Mutating an antibody Fv against a family 52 carbohydrate-binding module

The target is a carbohydrate-binding module family 52 protein from Pleosporales, possibly a single domain of it: MKLLAILSALPFLAAAEDLVWCGNARYYPSKYTCFDGFLCPKTNGEVYLKCGTACYSTRTYYCDSNQQLQIYKPGPEPILYCGGQPYYPSKYACYDTNFLCPILNGSPTLRCDKACYNPNEYSCVNGKLSKPT

The starting Fv, numbered sequentially along each chain, is: VH: DVQLQESGPSLVKPSQTLSLTCSVTGDSITYGYWSWIRKFPGNRLEYMGYVLNEDRTYYNPSLKSRISITRDTSKNQYYLDLNSVTTEDTATYYCANQYLDYWGQGTLVTVSA VL: DIVLTQSPATLSVTPGNSVSLSCRASQSVDFELHWYQQKSHESPRLLIKYASFLDSGIPSRFRGRGRGTRFRLSINSVETEDFGMYFCQQDHSDLITFGGGTKLEIK

Folding the sequences together gives this model.
Amino acid sequence: MKLLAILSALPFLAAAEDLVWCGNARYYPSKYTCFDGFLCPKTNGEVYLKCGTACYSTRTYYCDSNQQLQIYKPGPEPILYCGGQPYYPSKYACYDTNFLCPILNGSPTLRCDKACYNPNEYSCVNGKLSKPT
Amino acid sequence: DVQLQESGPSLVKPSQTLSLTCSVTGDSITYGYWSWIRKFPGNRLEYMGYVLNEDRTYYNPSLKSRISITRDTSKNQYYLDLNSVTTEDTATYYCANQYLDYWGQGTLVTVSA
Amino acid sequence: DIVLTQSPATLSVTPGNSVSLSCRASQSVDFELHWYQQKSHESPRLLIKYASFLDSGIPSRFRGRGRGTRFRLSINSVETEDFGMYFCQQDHSDLITFGGGTKLEIK
Repeated sequence: MKLLAILSALPFLAAAEDLVWCGNARYYPSKYTCFDGFLCPKTNGEVYLKCGTACYSTRTYYCDSNQQLQIYKPGPEPILYCGGQPYYPSKYACYDTNFLCPILNGSPTLRCDKACYNPNEYSCVNGKLSKPT
Repeated sequence: DVQLQESGPSLVKPSQTLSLTCSVTGDSITYGYWSWIRKFPGNRLEYMGYVLNEDRTYYNPSLKSRISITRDTSKNQYYLDLNSVTTEDTATYYCANQYLDYWGQGTLVTVSA
Repeated sequence: DIVLTQSPATLSVTPGNSVSLSCRASQSVDFELHWYQQKSHESPRLLIKYASFLDSGIPSRFRGRGRGTRFRLSINSVETEDFGMYFCQQDHSDLITFGGGTKLEIK
């Protein structure tokens, strides 16, 4: 009797996601992204990036080369530089001062080692892509 | 690619309200700045104002309280209302995206008795 | 308001020759000066942003330069498709303003 009830409950327990360390905090990779010990949320599939001490939406803001959060203004898009490479902040995000990853349909991709990945489909742990459970 | 298209009446009588619609495809108006610009006879361009998220607005001081820019994100449209028009408001009216790199084709509005 | 003064008002040129258009700002706009082309019955087309960066798809015969209050748009070897109005625009201040335009026409 207990084994049949346990079998019915196992599907819900097996869906539990493992916690991962980010600095001194643990987090669910489906709910947050870790930026060198700093957590930014994933809200309704929108991935927030880190700029200075803030998390921001790439749909409304961009992070300048001084880690200052900037709001878009009417007028031509600003040109930023990532390791000497020019880019538009609506099309790319710059990681580690020199690594560009594209923003696709308003959704940022993140750096994992030498590649860019969709953080809604994968996580990056120790430089390796893994699929959240 | 973003596409914008103005629609509304081409003739408005003095003292009436000029009302225009901008229909946007290829991008969502939920975020960013959505602008109205007009070009007078004689080729002078005037930035009129914008609407952005949470329905915040900016208006050219020359238009003061005559102008209203609103939006309906469910229809992906935004609107221009210009009150108490005179013949000096005769112009081609454009809507434009946040970066001012995509403009509607423009609609000529004539203010005449 | 920042006033942008364009000169000359009209510029007549034979295709193949080069031209230069001027835009002067009433106060510094740093590099926040942009150039648009508008042909008859068309909407404005962004050409150059931040004084010197060509927008995507703009031919390299277009060049911009300047900083602060004085800006120039140059067209090397004008082609027949280049005739029309040219406007400068600033967004340094809270109110976007445009220059009065230069009409480029065939000589």

The structures and binding effects here are model predictions, and experiments might show something different.

According to the prediction, the first trial, VH Y33S+Y50N, makes the binder worse at holding the target. Two aromatic rings give way to small polar groups, but neither design can be placed reliably on the target, so contacts cannot explain the loss.

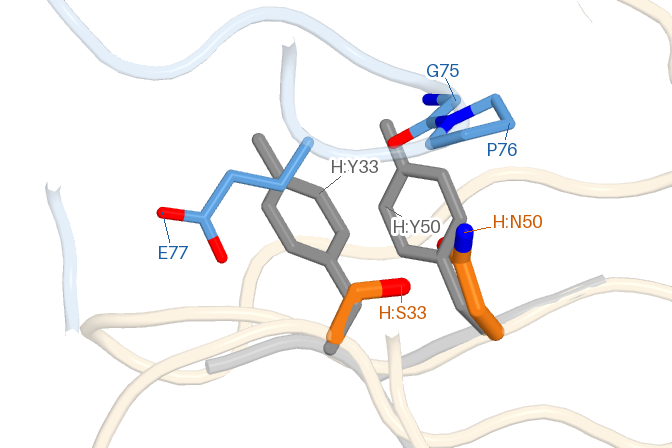
VH Y33S+Y50N near target Gly75, Pro76 and Glu77, with the old binder overlaid on the new pose, old side chains gray, new ones orange and target residues blue. The close-ups each come from a single predicted structure, whose polar contacts are dashed; the text goes by what most predictions agree on, which may be fewer bonds.

Between the running best, still the starting design, and the VH Y99L + VL Y50F variant, the better predicted binder is the running best. CDR-H3 loses a ring and CDR-L2 a hydroxyl, and the binding mode is again too uncertain to interpret.

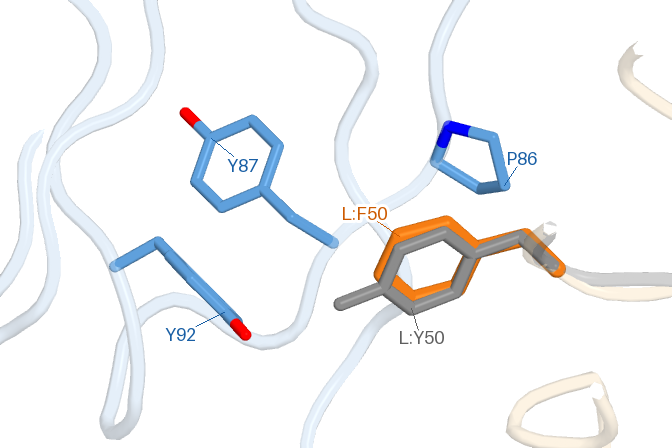
VL Y50F with target Pro86, Tyr87 and Tyr92, the old binder overlaid on the new pose.

The VH Q98R variant is predicted to bind the target worse. The added positive charge in CDR-H3 yields no dependable pose from which to read a cause, and the starting design stays.

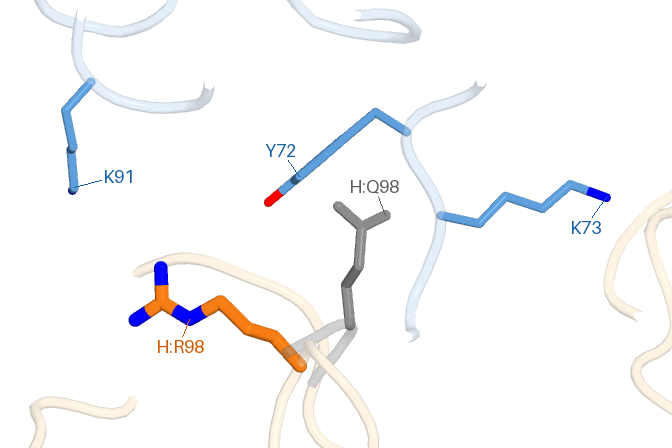
VH Q98R with target Tyr72, Lys73 and Lys91.

VL K49R, a framework mutation, is modelled as a far better binder. Where the lysine design has no settled placement, the arginine hydrogen-bonds to the backbone of target Glu77 and to target Tyr88, and also lies against that tyrosine. The charge is unchanged, so the gain plausibly comes from the flat guanidinium group, which can donate hydrogen bonds in several directions. This variant becomes the running best.

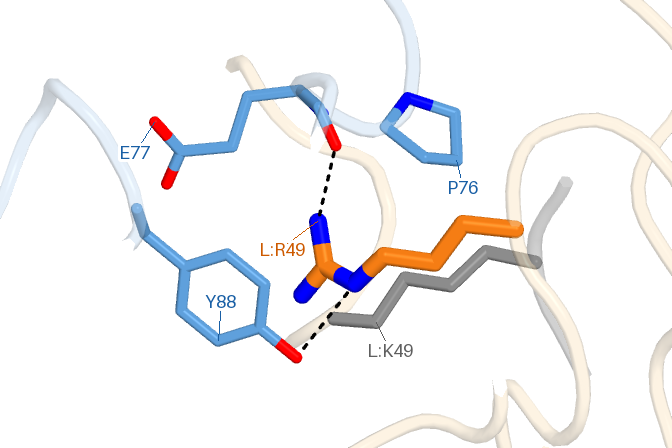
VL K49R with target Pro76, Glu77 and Tyr88.

With VH L100Y + VL I96V, binding is expected to decrease relative to the running best. VH Leu100 rests on target Gly75, and tyrosine extends that contact to Pro74. VL Ile96 sits against the same proline, which the shorter valine hardly reaches. The pair is dropped, and this trial alone cannot divide the blame.

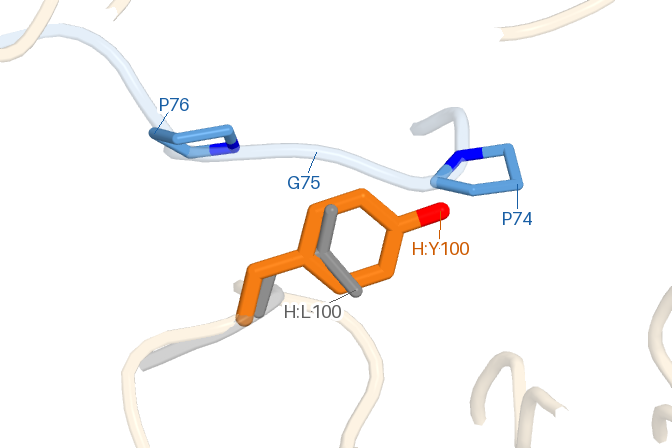
VH L100Y with target Pro74, Gly75 and Pro76.

For VH Y33R, predicted affinity declines from the running best. VH Tyr33 hydrogen-bonds to the backbone of target Tyr72 and lies along Tyr72, Lys73 and Pro74. Arginine keeps all of this except the packing against Tyr72, suggesting that the ring's surface matters as well as the hydrogen bond.

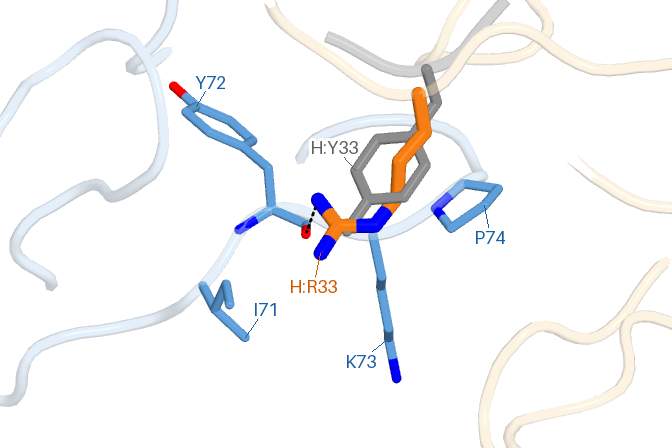
VH Y33R with target Ile71, Tyr72, Lys73 and Pro74.

According to the prediction, VL F53Y leaves the binder about as good at holding the target. Either ring leans on target Ile79, and the hydroxyl appears to add nothing to this nonpolar contact. Phenylalanine is retained.

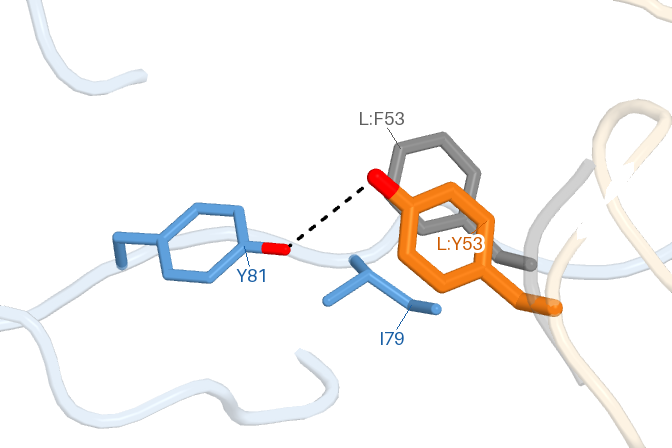
VL F53Y with target Ile79 and Tyr81.

Of the running best and the VL D55P variant, the better predicted binder is the running best, by a wide margin. VL Asp55 hydrogen-bonds to target Tyr88, whereas the proline variant has no reliable placement at all. Proline cannot make that side-chain bond, and its constrained backbone may also distort CDR-L2.

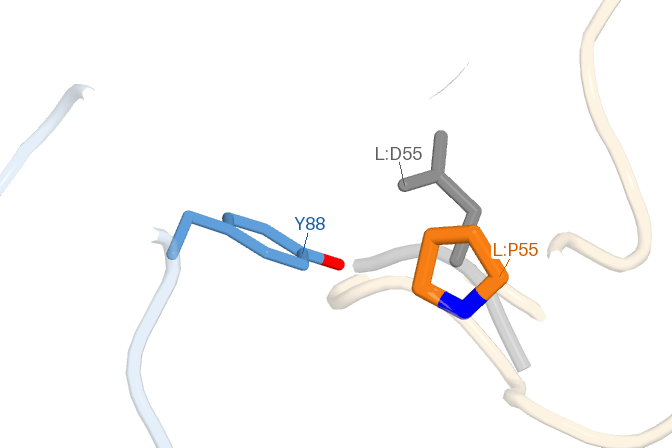
VL D55P with target Tyr88, the variant overlaid on the earlier design's pose.

The VH Y31A variant is computed to bind the target worse. The tyrosine lies against target Arg59, which alanine only grazes. Aromatic faces are good partners for arginine, and a methyl group probably offers too little surface.

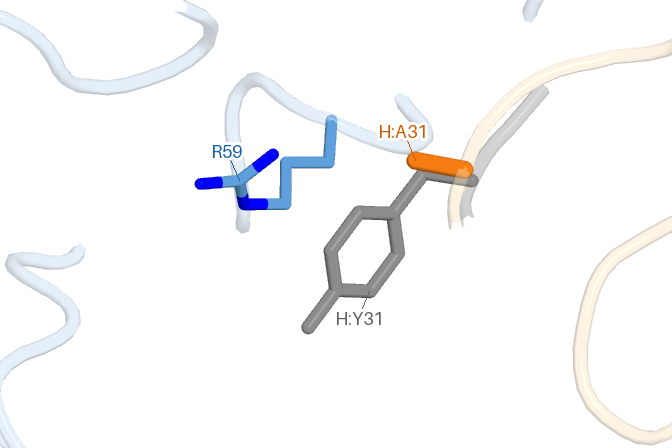
VH Y31A with target Arg59.

VH Y99R is modelled as a worse binder. Tyrosine fits against target Tyr72, Glu77 and Ser90. Arginine stays against Glu77, forms a salt bridge with it and hydrogen-bonds to Ser90, but leaves Tyr72 and comes close to target Lys91. Repulsion from that lysine and the lost packing may outweigh the new bonds.

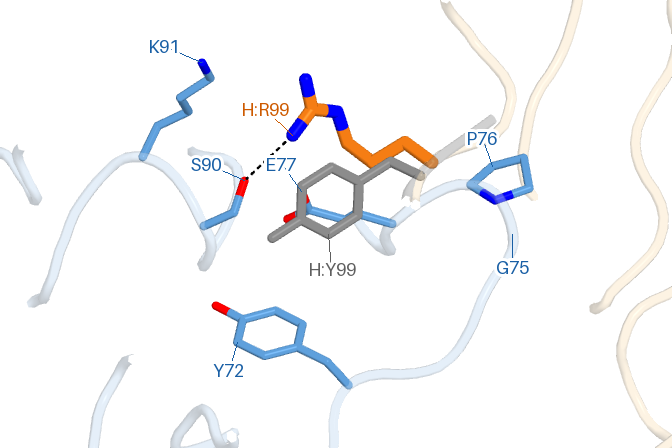
VH Y99R with target Tyr72, Glu77, Ser90 and Lys91.

With VH Y99V, binding is expected to fall far below that of the running best. The tyrosine's contacts with target Tyr72, Glu77 and Ser90 give way to an uncertain binding mode. Short, branched valine presumably offers neither the ring's reach nor a polar group to compensate.

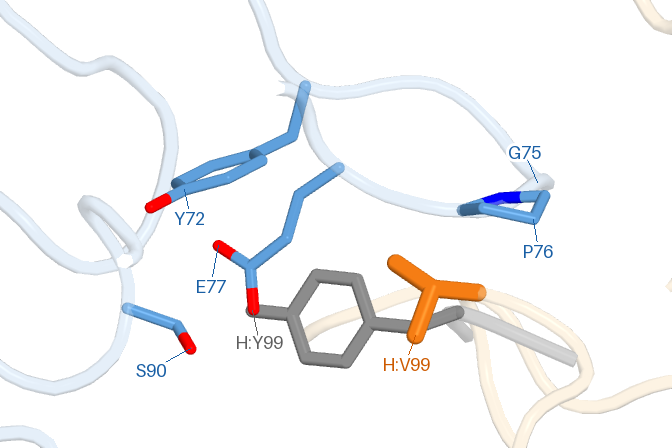
VH Y99V with target Tyr72, Glu77 and Ser90, the variant overlaid on the earlier design's pose.

For VH Y99N, predicted affinity improves over the running best. Asparagine gives up the tyrosine's packing against target Tyr72 and Ser90, but nestles against Pro76 and Glu77 and hydrogen-bonds to both the backbone and the side chain of Glu77. Elsewhere, VH Tyr31 gains a hydrogen bond to target Arg59, and VH Gln98 meets target Tyr72. Given the valine and arginine results, the advantage seems to lie in a compact, neutral hydrogen-bond donor. The mutation is carried forward with VL K49R.

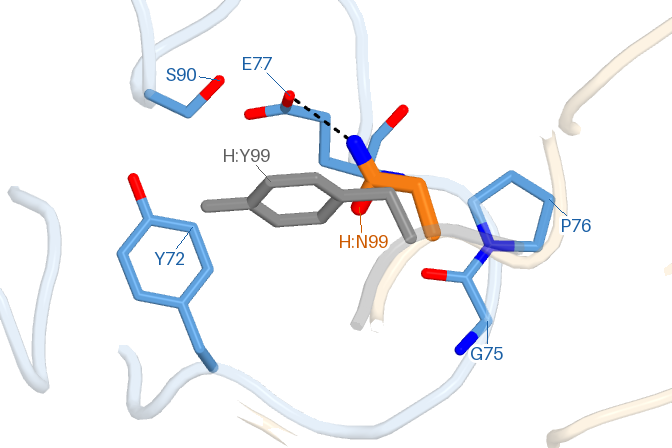
VH Y99N with target Tyr72, Pro76, Glu77 and Ser90.

According to the prediction, VL D55E+D91T makes the binder better at holding the target. VL Glu55 loses the aspartate's hydrogen bond to target Tyr88 and merely brushes it. VL Thr91 keeps a hydrogen bond from its backbone to target Lys73 but forfeits the salt bridge. VL Tyr50 gains packing against target Pro76, while VH Tyr31 loses its hydrogen bond to target Arg59. These changes, mostly losses, do not readily explain the gain, and neither mutation can be credited alone. Both join the running best.

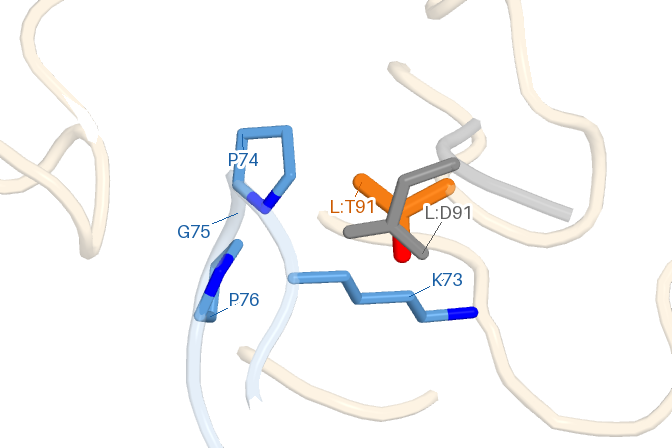
VL D91T with target Lys73, Pro74, Gly75 and Pro76.

The VL I96V variant, now without an accompanying VH mutation, is predicted to bind the target worse. Removing one methyl group again nearly abolishes contact with target Pro74. Close nonpolar fit appears to matter here, and its loss may also have hurt the earlier pairing with VH L100Y.

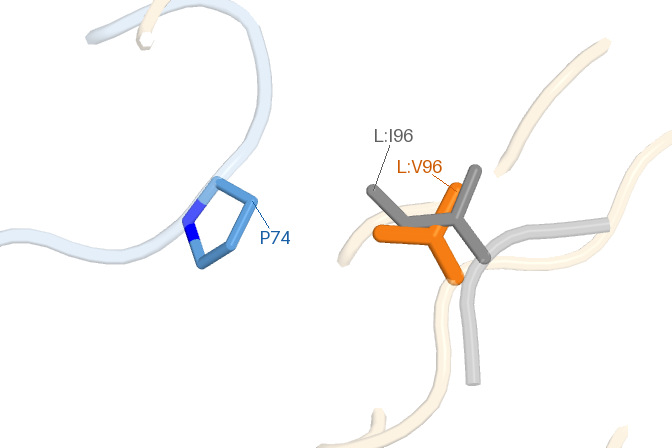
VL I96V with target Pro74.

With VH N99S + VL F53I, binding is expected to decrease sharply. Serine still hydrogen-bonds to the side chain of target Glu77, but lacks the asparagine's bond to its backbone and the packing against Pro76 and Glu77. Isoleucine, like phenylalanine, contacts target Ile79, although VL Arg49 no longer does. VH Tyr31 regains its hydrogen bond to target Arg59. Serine's shorter reach is a plausible cause, but neither mutation is tested alone.

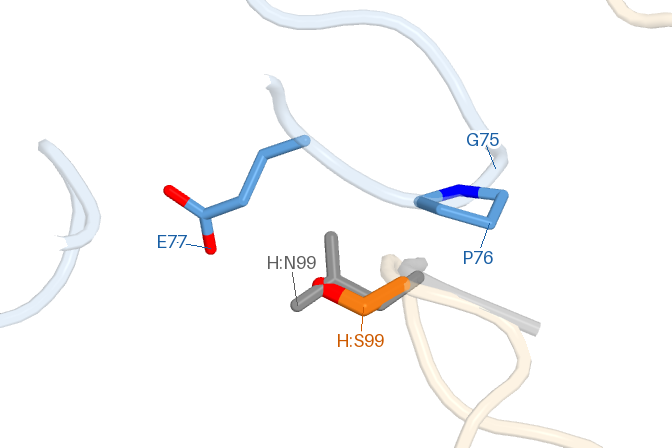
VH N99S with target Gly75, Pro76 and Glu77.

The best design overall carries VH Y99N and VL K49R+D55E+D91T. It has a confidently modelled interface and is predicted to bind far better than the start.

Its sequence is: VH: DVQLQESGPSLVKPSQTLSLTCSVTGDSITYGYWSWIRKFPGNRLEYMGYVLNEDRTYYNPSLKSRISITRDTSKNQYYLDLNSVTTEDTATYYCANQNLDYWGQGTLVTVSA VL: DIVLTQSPATLSVTPGNSVSLSCRASQSVDFELHWYQQKSHESPRLLIRYASFLESGIPSRFRGRGRGTRFRLSINSVETEDFGMYFCQQTHSDLITFGGGTKLEIK

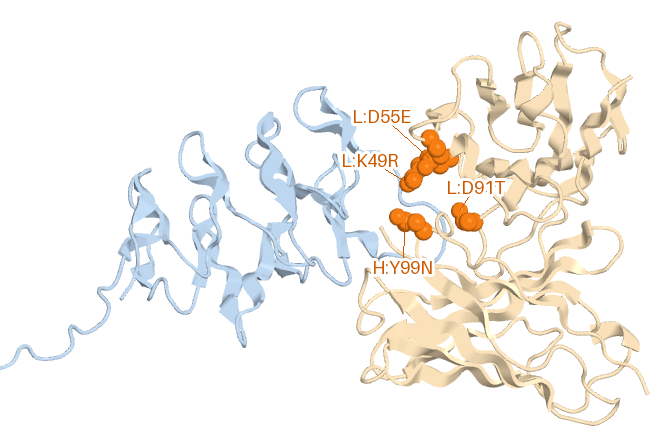
The whole final complex, with the target pale blue, the binder pale orange and side chains that differ from the start as orange spheres.

The predictions favor a binder that grips the target loop from Tyr72 to Ile79 through backbone hydrogen bonds and close packing. At target Glu77, they favor arginine at VL 49 and asparagine at VH 99, both bonding to its backbone. VH Tyr33, VH Gln98 and VL Tyr50 bond to the target backbone at Tyr72, Gly75 and Pro76, respectively, while VL Glu32 pairs with target Lys73. Around these bonds, the preference is for aromatic rings at VH 31 and 33, isoleucine at VL 96 against target Pro74, and either phenylalanine or tyrosine at VL 53 against target Ile79. VL Glu55 and Thr91 are supported only as a pair.

The predictions disfavor shortening VH 31 or VL 96, proline at VL 55, valine at VH 99, and arginine at VH 33, 98 or 99, even where it makes a salt bridge.